Reshaping a nanobody against ribosomal protein uL29

A phenylalanine sits on a helix near the C-terminal end of the target, its aromatic ring set among leucines and charged side chains. That helix and a stretch near the N-terminus form the site considered here. The target is bacterial uL29, a protein of the large ribosomal subunit, and the binder is a nanobody. All structures and outcomes below come from computation rather than measurement, and real binding may differ.

Target sequence: MDMTEIRQFNIEELLSKLKETRKEHMDLRFKKASMQLSDTTQIKKIKKDIARLETRLTELRFLKGDNDDASK

Starting nanobody: QVQLQESGGGLVQPGGSLRLSCAASGSVSSIITMGWYRQPPGKQREWVATISRRGFTEYADSVKGRFAISRDNAKNTVYLQMNDLKPEDTAVYYCNAISDTSNSWGQGTQVTVSS

Structure prediction before any mutation:
Amino acid sequence: MDMTEIRQFNIEELLSKLKETRKEHMDLRFKKASMQLSDTTQIKKIKKDIARLETRLTELRFLKGDNDDASK
Amino acid sequence: QVQLQESGGGLVQPGGSLRLSCAASGSVSSIITMGWYRQPPGKQREWVATISRRGFTEYADSVKGRFAISRDNAKNTVYLQMNDLKPEDTAVYYCNAISDTSNSWGQGTQVTVSS
């Protein structure tokens, strides 16, 4: 998932995508622990996706909270 | 619930300039950011520039120093000033608006840079 795609998500979509992607990360970790995962690069990719989604969510909340920044 | 209307595209020679406009209507007070994307022929859509409600701007590396995004809050309109245009800037340019719960797109406007 690249940044061009991630920039297009609104806040609701980011929260939903994070929930989905974190579940996928957990499922991949279970497969690895059970010796069922032949391509472990998927875990690195999913961790990168989560980090990008989290960063973008923080950015949008900052850009939305104009008055919140001034007050805090 | 945000409607976007783009204008300003056209044919221009390399080194030339164009200004794109995007007028927003509907639930405009809920908009967090507005911006521009472009889709070059045969390629995927790519991000170009974004401006926030407070006026924070951000640009793709490929357009920094040549493009300037601005907005007129009274008209709910965002502009993309494109200077020193190059053939690789040829694309359909799309206006985009992001809110808490929506992601809105304009119809696209064609920009062609050719000698």
């Amino acid at each position: 998932m690249d940044m061009t795609e991630i920039r297009q998500f609104n806040i609701e979509e980011l929260l939903s995508k994070l929930k989905e992607t974190r579940k996928e990360h957990m499922d991949l970790r279970f497969k690895k622990a059970s010796m069922q995962l032949s391509d472990t690069t998927q875990i690195k990719k999913i961790k990168k996706d989560i980090a990008r989604l989290e960063t973008r969510l923080t950015e949008l909340r900052f850009l939305k909270g104009d008055n919140d920044d001034a007050s805090k | 619930q945000v409607q976007l209307q783009e204008s300003g595209g056209g044919l221009v020679q390399p080194g030339g300039s164009l200004r794109l406009s995007c007028a927003a209507s509907g639930s405009v007070s809920s908009i967090i950011t507005m911006g521009w994307y472009r889709q070059p022929p045969g390629k995927q859509r790519e991000w170009v520039a974004t401006i926030s409600r407070r006026g924070f701007t951000e640009y793709a590396d490929s357009v920094k120093g040549r493009f300037a995004i601005s907005r007129d809050n009274a008209k709910n309109t965002v502009y993309l000033q494109m200077n020193d245009l190059k053939p690789e800037d040829t694309a359909v340019y799309y206006c985009n608006a992001i809110s808490d719960t929506s992601n809105s797109w304009g119809q696209g406007t064609q920009v062609t840079v050719s000698s």

Residues are numbered sequentially along each chain, not by an antibody scheme, and every substitution is in the binder. At the start, the binder's CDR1 places Ile32 against the target's Ile11, Leu63 and Lys64. CDR2 reaches target Phe62 and its surroundings, CDR3 runs along target residues 8 to 12, and framework aromatics meet target Arg7 and Gln8.

The first trial, Phe56Arg, is thought to leave the binder better able to bind the target. The CDR2 phenylalanine lies against the target's Phe62 and Leu63. Arginine gives up Leu63 but keeps Phe62 and adds a salt bridge to target Asp66, probably because its long side chain offers both a packing surface and a charged tip. Binder residues 32 and 53 also gain contacts with target Asn67. The substitution is carried forward.

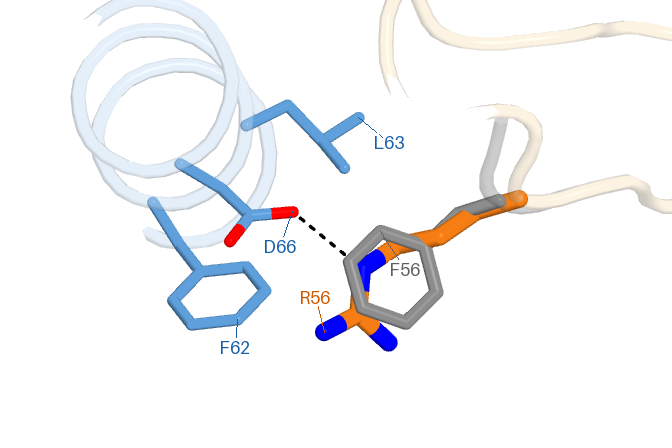
Phe56Arg beside target Phe62, Leu63 and Asp66, with the old side chain gray, the new one orange and target residues blue. Each close-up shows one of several predicted models, with close polar atoms joined by dashes; the text goes by what most predictions agree on, which may be fewer bonds.

In the model, Ile32Leu appears to compromise binding. Leucine keeps the hydrophobic contacts with target Ile11, Leu63 and Lys64 and even adds Leu60. However, its backbone hydrogen bond to target Asn67 disappears, and binder Arg56 loses touch with Phe62. Moving the side chain's branch point may be enough to shift how the loops sit, so isoleucine stays.

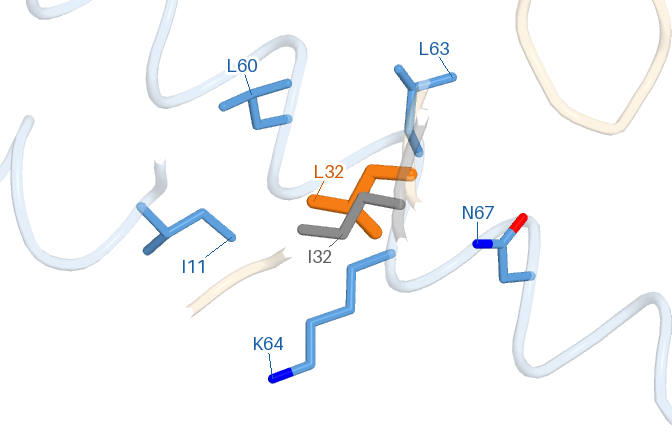
Ile32Leu with target Ile11, Leu60, Leu63, Lys64 and Asn67.

The Arg54Tyr variant may well bind much less tightly than the best design so far, and the model cannot place it with confidence. The arginine forms a salt bridge with target Asp66 and rests against Ala70. A rigid ring may fit poorly there, but without a reliable structure the cause is uncertain. Arginine is retained.

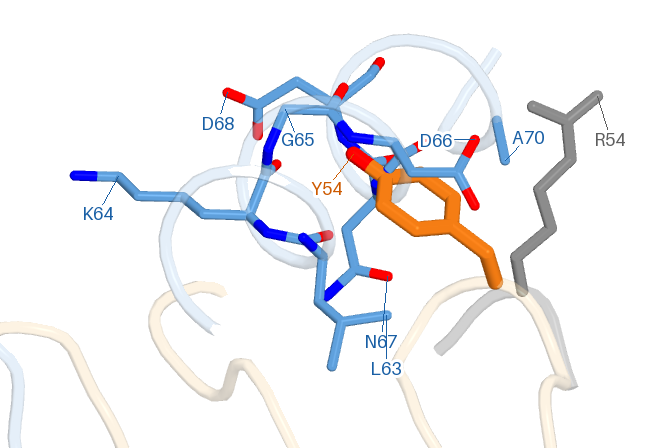
Arg54Tyr laid onto the earlier design's pose, with target residues Leu63 to Asp68 and Ala70.

Swapped into the best design so far, Arg56Tyr is predicted to impair binding. Tyrosine touches target Leu63, as the original phenylalanine does, but gives up both Phe62 and the salt bridge to Asp66. A neutral ring seems a poorer match for this patch than a flexible cation, and the substitution is dropped.

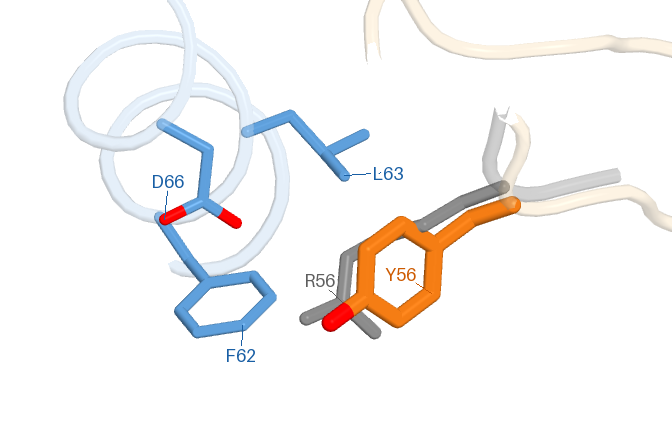
Arg56Tyr with target Phe62, Leu63 and Asp66.

With Ile98Asn, computed affinity probably sinks below that of the best design so far. This CDR3 isoleucine nestles against the target's Gln8, Asn10 and Leu60. Asparagine keeps Asn10 and hydrogen bonds to the backbone of target Arg7 and Phe9, but loses the other two contacts. Hydrogen bonds formed at an interface replace bonds to water, so they may not repay the lost packing. Isoleucine remains.

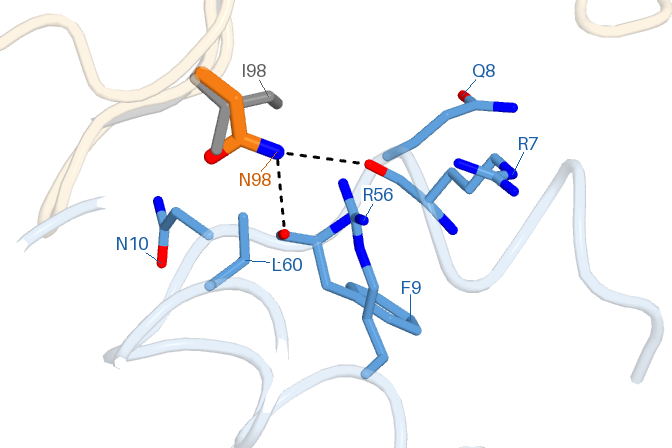
Ile98Asn with target Arg7, Gln8, Phe9, Asn10, Arg56 and Leu60.

Asp100Tyr is expected to render the binder neither more nor less potent. The salt bridge to target Lys64 goes, while the ring lies against Ile11, Glu12 and Lys64. Both versions make backbone-to-backbone hydrogen bonds with target Ile11 and Glu12, which suggests that the main chain does much of the work here. With no clear gain, aspartate stays.

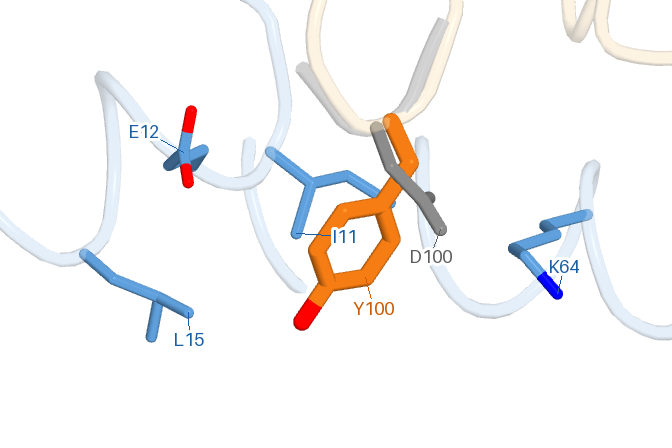
Asp100Tyr with target Ile11, Glu12, Leu15 and Lys64.

The Ser99Ile variant is thought to be less able to bind the target. Both serine and isoleucine only graze target Asn10 and Ile11, and binder Asn103 actually gains hydrogen bonds to target Asn10 and Glu13. The contacts do not explain the loss, and serine is kept.

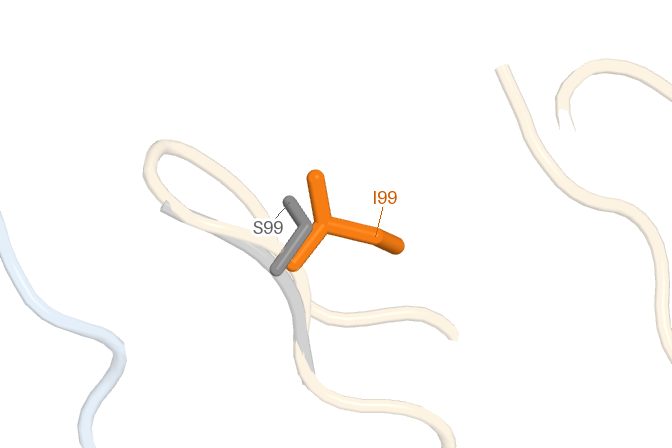
Ser99Ile, with no target residue near enough to be drawn.

By prediction, Ser52Lys appears to weaken binding. The small serine hardly reaches target Leu63 and Asn67, whereas lysine leans on Leu63 and forms a salt bridge with Glu59. Around it, despite a few new contacts, binder Ile32 loses its hydrogen bond to Asn67, Arg54 leaves Ala70 and Arg56 leaves Phe62. The longer side chain may win its salt bridge by displacing its neighbors, and it is not adopted.

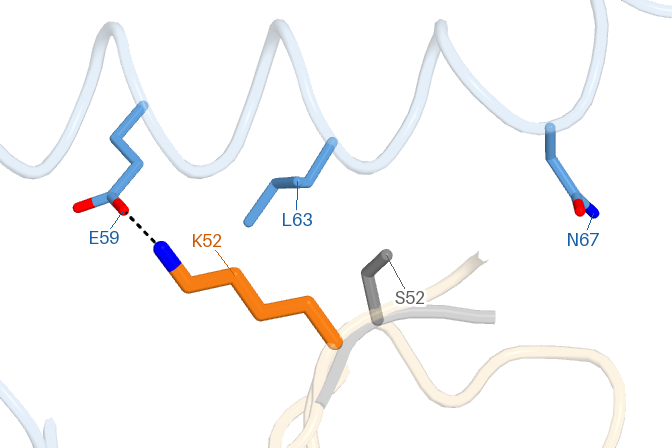
Ser52Lys with target Glu59, Leu63 and Asn67.

Taken alone, Ile98Gln is likely in the model to loosen binding. Glutamine hydrogen bonds to the backbone of target Arg7, Gln8 and Phe9 and to the target's own Arg56, but isoleucine's packing against Gln8, Asn10 and Leu60 is gone. As with asparagine, polar bonds seem a poor exchange for a hydrophobic fit, so isoleucine stays.

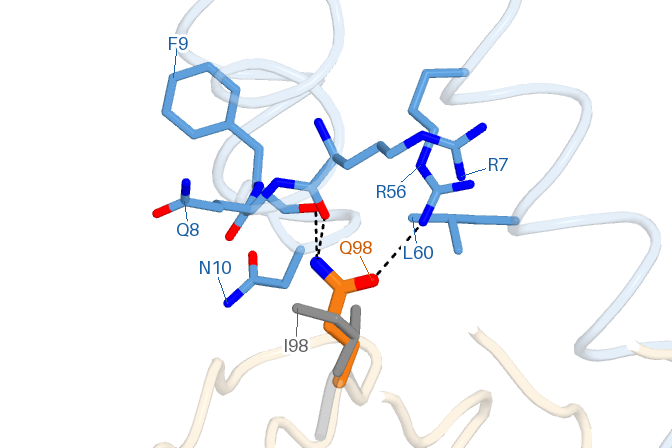
Ile98Gln with target Arg7, Gln8, Phe9, Asn10, Arg56 and Leu60.

Introduced into the best design so far, Ile32Trp is predicted to impair binding severely, leaving no dependable model of the complex. Isoleucine fits among target Ile11, Leu63 and Lys64, and the much larger indole plausibly cannot. Together with the leucine result, this suggests a spot that is selective about shape. The substitution is discarded.

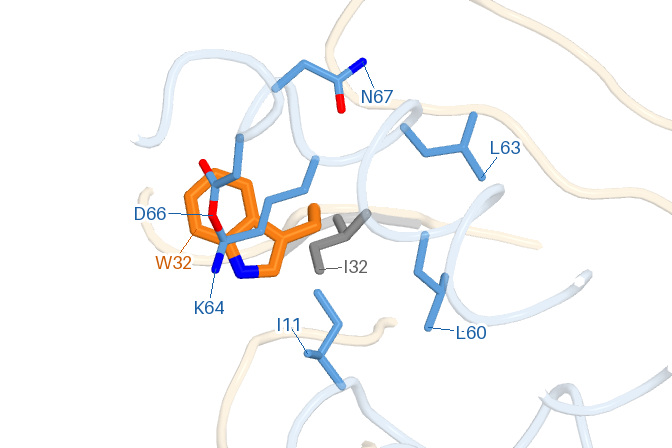
Ile32Trp with target Ile11, Leu60, Leu63, Lys64, Asp66 and Asn67.

With Arg53Gly, modelled affinity probably rises above that of the best design so far. The arginine side chain presses against target Asn67 while its backbone hydrogen bonds to the same residue. Glycine keeps that bond, and the backbone of binder Arg54 now makes another to Asn67. Removing the side chain may let CDR2 settle more closely against the helix. Gly53 is carried forward alongside Arg56.

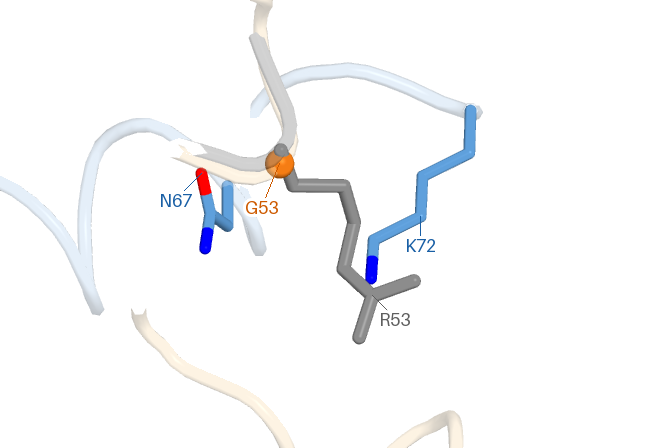
Arg53Gly with target Asn67 and Lys72.

Gly53Val is expected to render the binder less potent. Valine restores side-chain contact with target Asn67, but the backbone hydrogen bonds from binder positions 53 and 54 both vanish. Like arginine, it appears to get in the way of the main chain, so glycine remains.

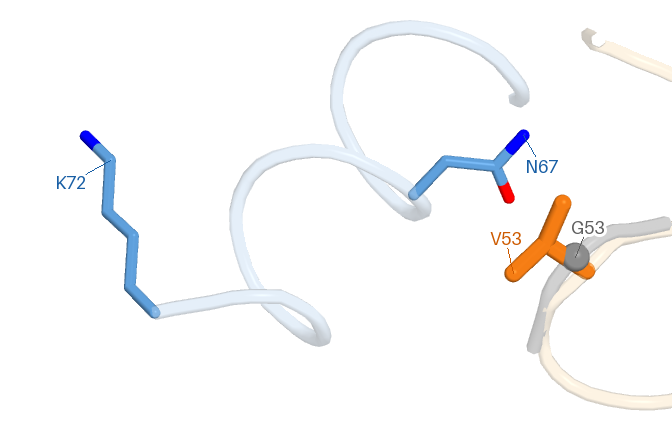
Gly53Val with target Asn67 and Lys72.

The Ser102Tyr variant is thought to be about as able to bind the target as the best design so far. Either side chain only brushes target Asn10, so the added ring finds little to engage. Serine is kept.

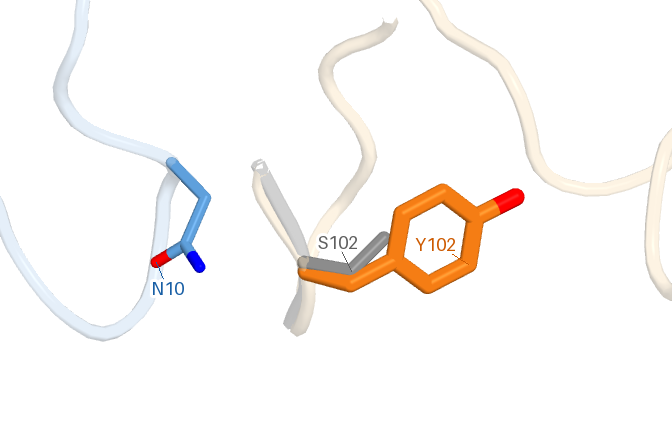
Ser102Tyr with target Asn10.

In the computed complex, Arg54Ala appears to boost binding. Alanine gives up the salt bridge to target Asp66 and the contact with Ala70, yet still touches Asp66 and keeps the backbone hydrogen bond to Asn67. No new contact explains the gain. Binder Arg56 already pairs with Asp66, so a second arginine may add little, and a preference for small size would also fit the tyrosine result. Ala54 is carried forward.

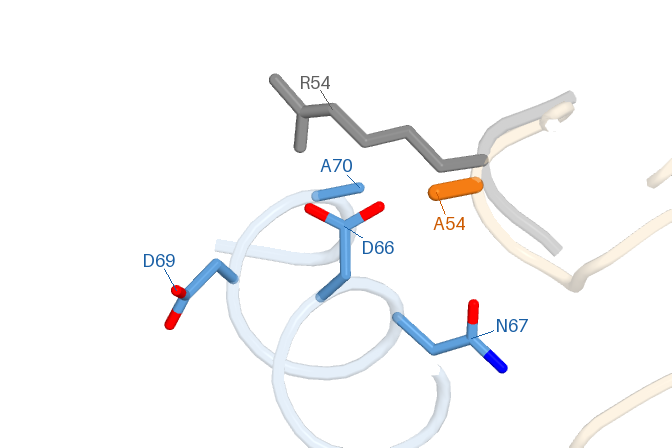
Arg54Ala with target Asp66, Asn67, Asp69 and Ala70.

The Glu58Arg variant may well bind less tightly, by prediction, than the best design so far. Glutamate forms a salt bridge with target Arg7 but sits near the like-charged Glu59. Arginine reverses this, pairing with Glu59 while approaching the target's Arg7 and Arg56. The surroundings seem on balance to suit a negative charge, and glutamate stays.

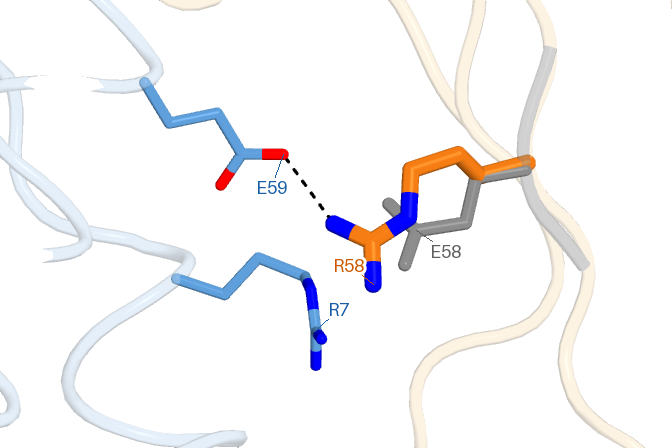
Glu58Arg with target Arg7 and Glu59.

Placed in the best design so far, Ser99Gln is predicted to leave binding essentially unaltered. Like serine, glutamine makes only glancing contact with target Asn10 and Ile11. A new backbone hydrogen bond from binder Ile31 to target Asn67 brings no clear benefit, and serine is retained.

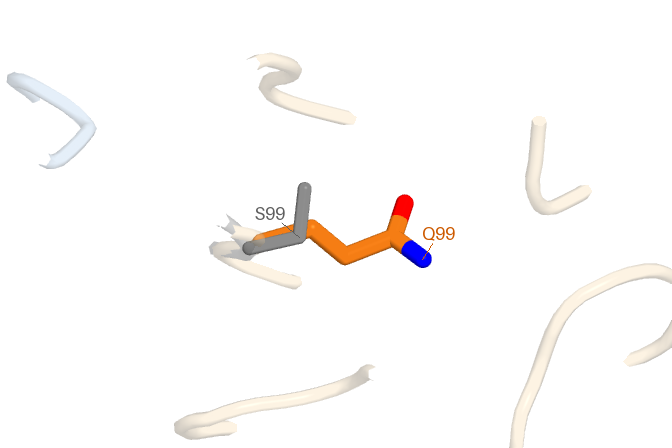
Ser99Gln, with no target residue near enough to be drawn.

With Thr101Ser, computed affinity probably stays level. Both residues hydrogen bond through their backbone to target Asn10 and lie against Glu12, so threonine's extra methyl group seems dispensable. The design keeps threonine.

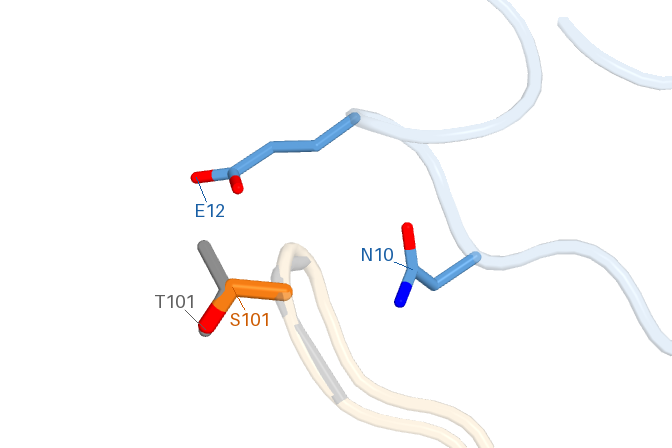
Thr101Ser with target Asn10 and Glu12.

Asp100Glu is expected to make the binder neither more nor less potent. The longer acid loses contact with target Lys64, salt bridge included, and touches Ile11 instead. The backbone hydrogen bonds to Ile11 and Glu12 persist, as they do with tyrosine, again pointing to the main chain. Aspartate stays.

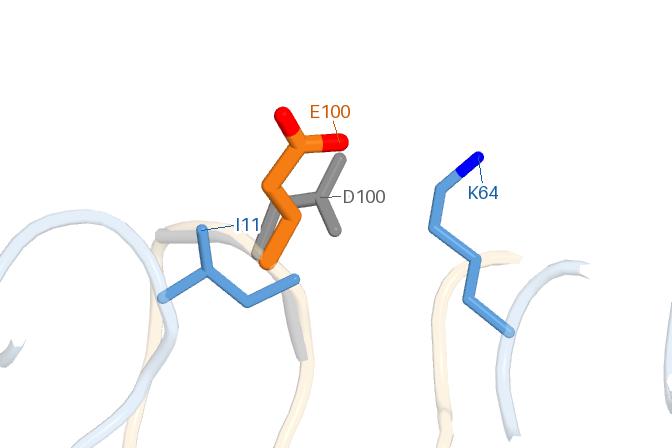
Asp100Glu with target Ile11 and Lys64.

Arg56Tyr, now made alongside Gly53 and Ala54, is thought to leave the binder far less able to bind, with no trustworthy placement on the target. It removes the arginine that touches target Phe62 and pairs with Asp66. The penalty is larger than before, perhaps because binder position 54 no longer offers Asp66 a second positive partner. Arginine is kept.

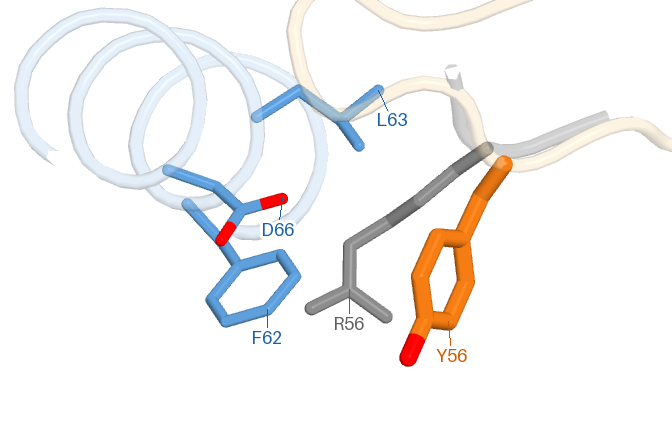
Arg56Tyr laid onto the earlier design's pose, with target Phe62, Leu63 and Asp66.

The best design overall is Arg53Gly+Ala-free elsewhere unchanged from the start apart from Arg54Ala+Phe56Arg, so all three of its substitutions lie in CDR2. It is predicted to bind far better than the starting nanobody, although confidence in its modelled interface is only moderate.

Final design: QVQLQESGGGLVQPGGSLRLSCAASGSVSSIITMGWYRQPPGKQREWVATISGAGRTEYADSVKGRFAISRDNAKNTVYLQMNDLKPEDTAVYYCNAISDTSNSWGQGTQVTVSS

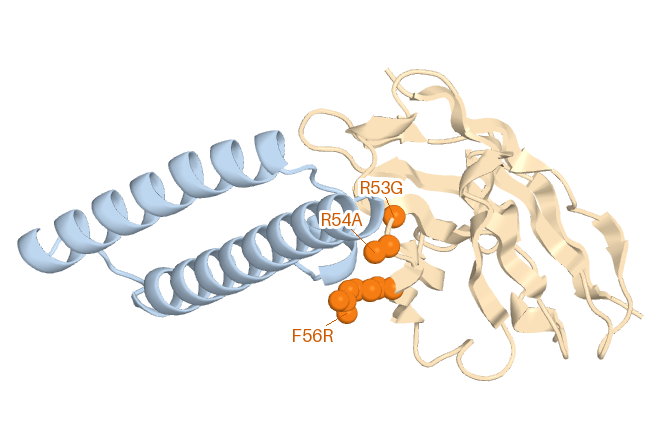
The whole final complex, with the target pale blue, the binder pale orange and the side chains that differ from the start as orange spheres.

For this target, the predictions favor a compact CDR2 with one well-placed positive charge. Glycine at binder position 53 and alanine at 54 go with backbone hydrogen bonds to target Asn67, while arginine at 56 spans Phe62 and Asp66 and glutamate at 58 pairs with Arg7. Isoleucine is preferred at 32, against target Ile11, Leu63 and Lys64, and at 98, against Gln8, Asn10 and Leu60. Positions 100 and 101 hold target residues 10 to 12 through backbone hydrogen bonds and tolerate the side chains tried. The binder's Tyr37, Trp47, Asn103 and Trp105 contact target Arg7 or Gln8, but their importance is untested.

The predictions argue against extra bulk at binder positions 52 to 54, aromatic rings at 56, leucine or tryptophan at 32, polar amides at 98, isoleucine at 99 and a positive charge at 58. They also caution against adding a salt bridge or hydrogen bond at the expense of existing packing and backbone contacts.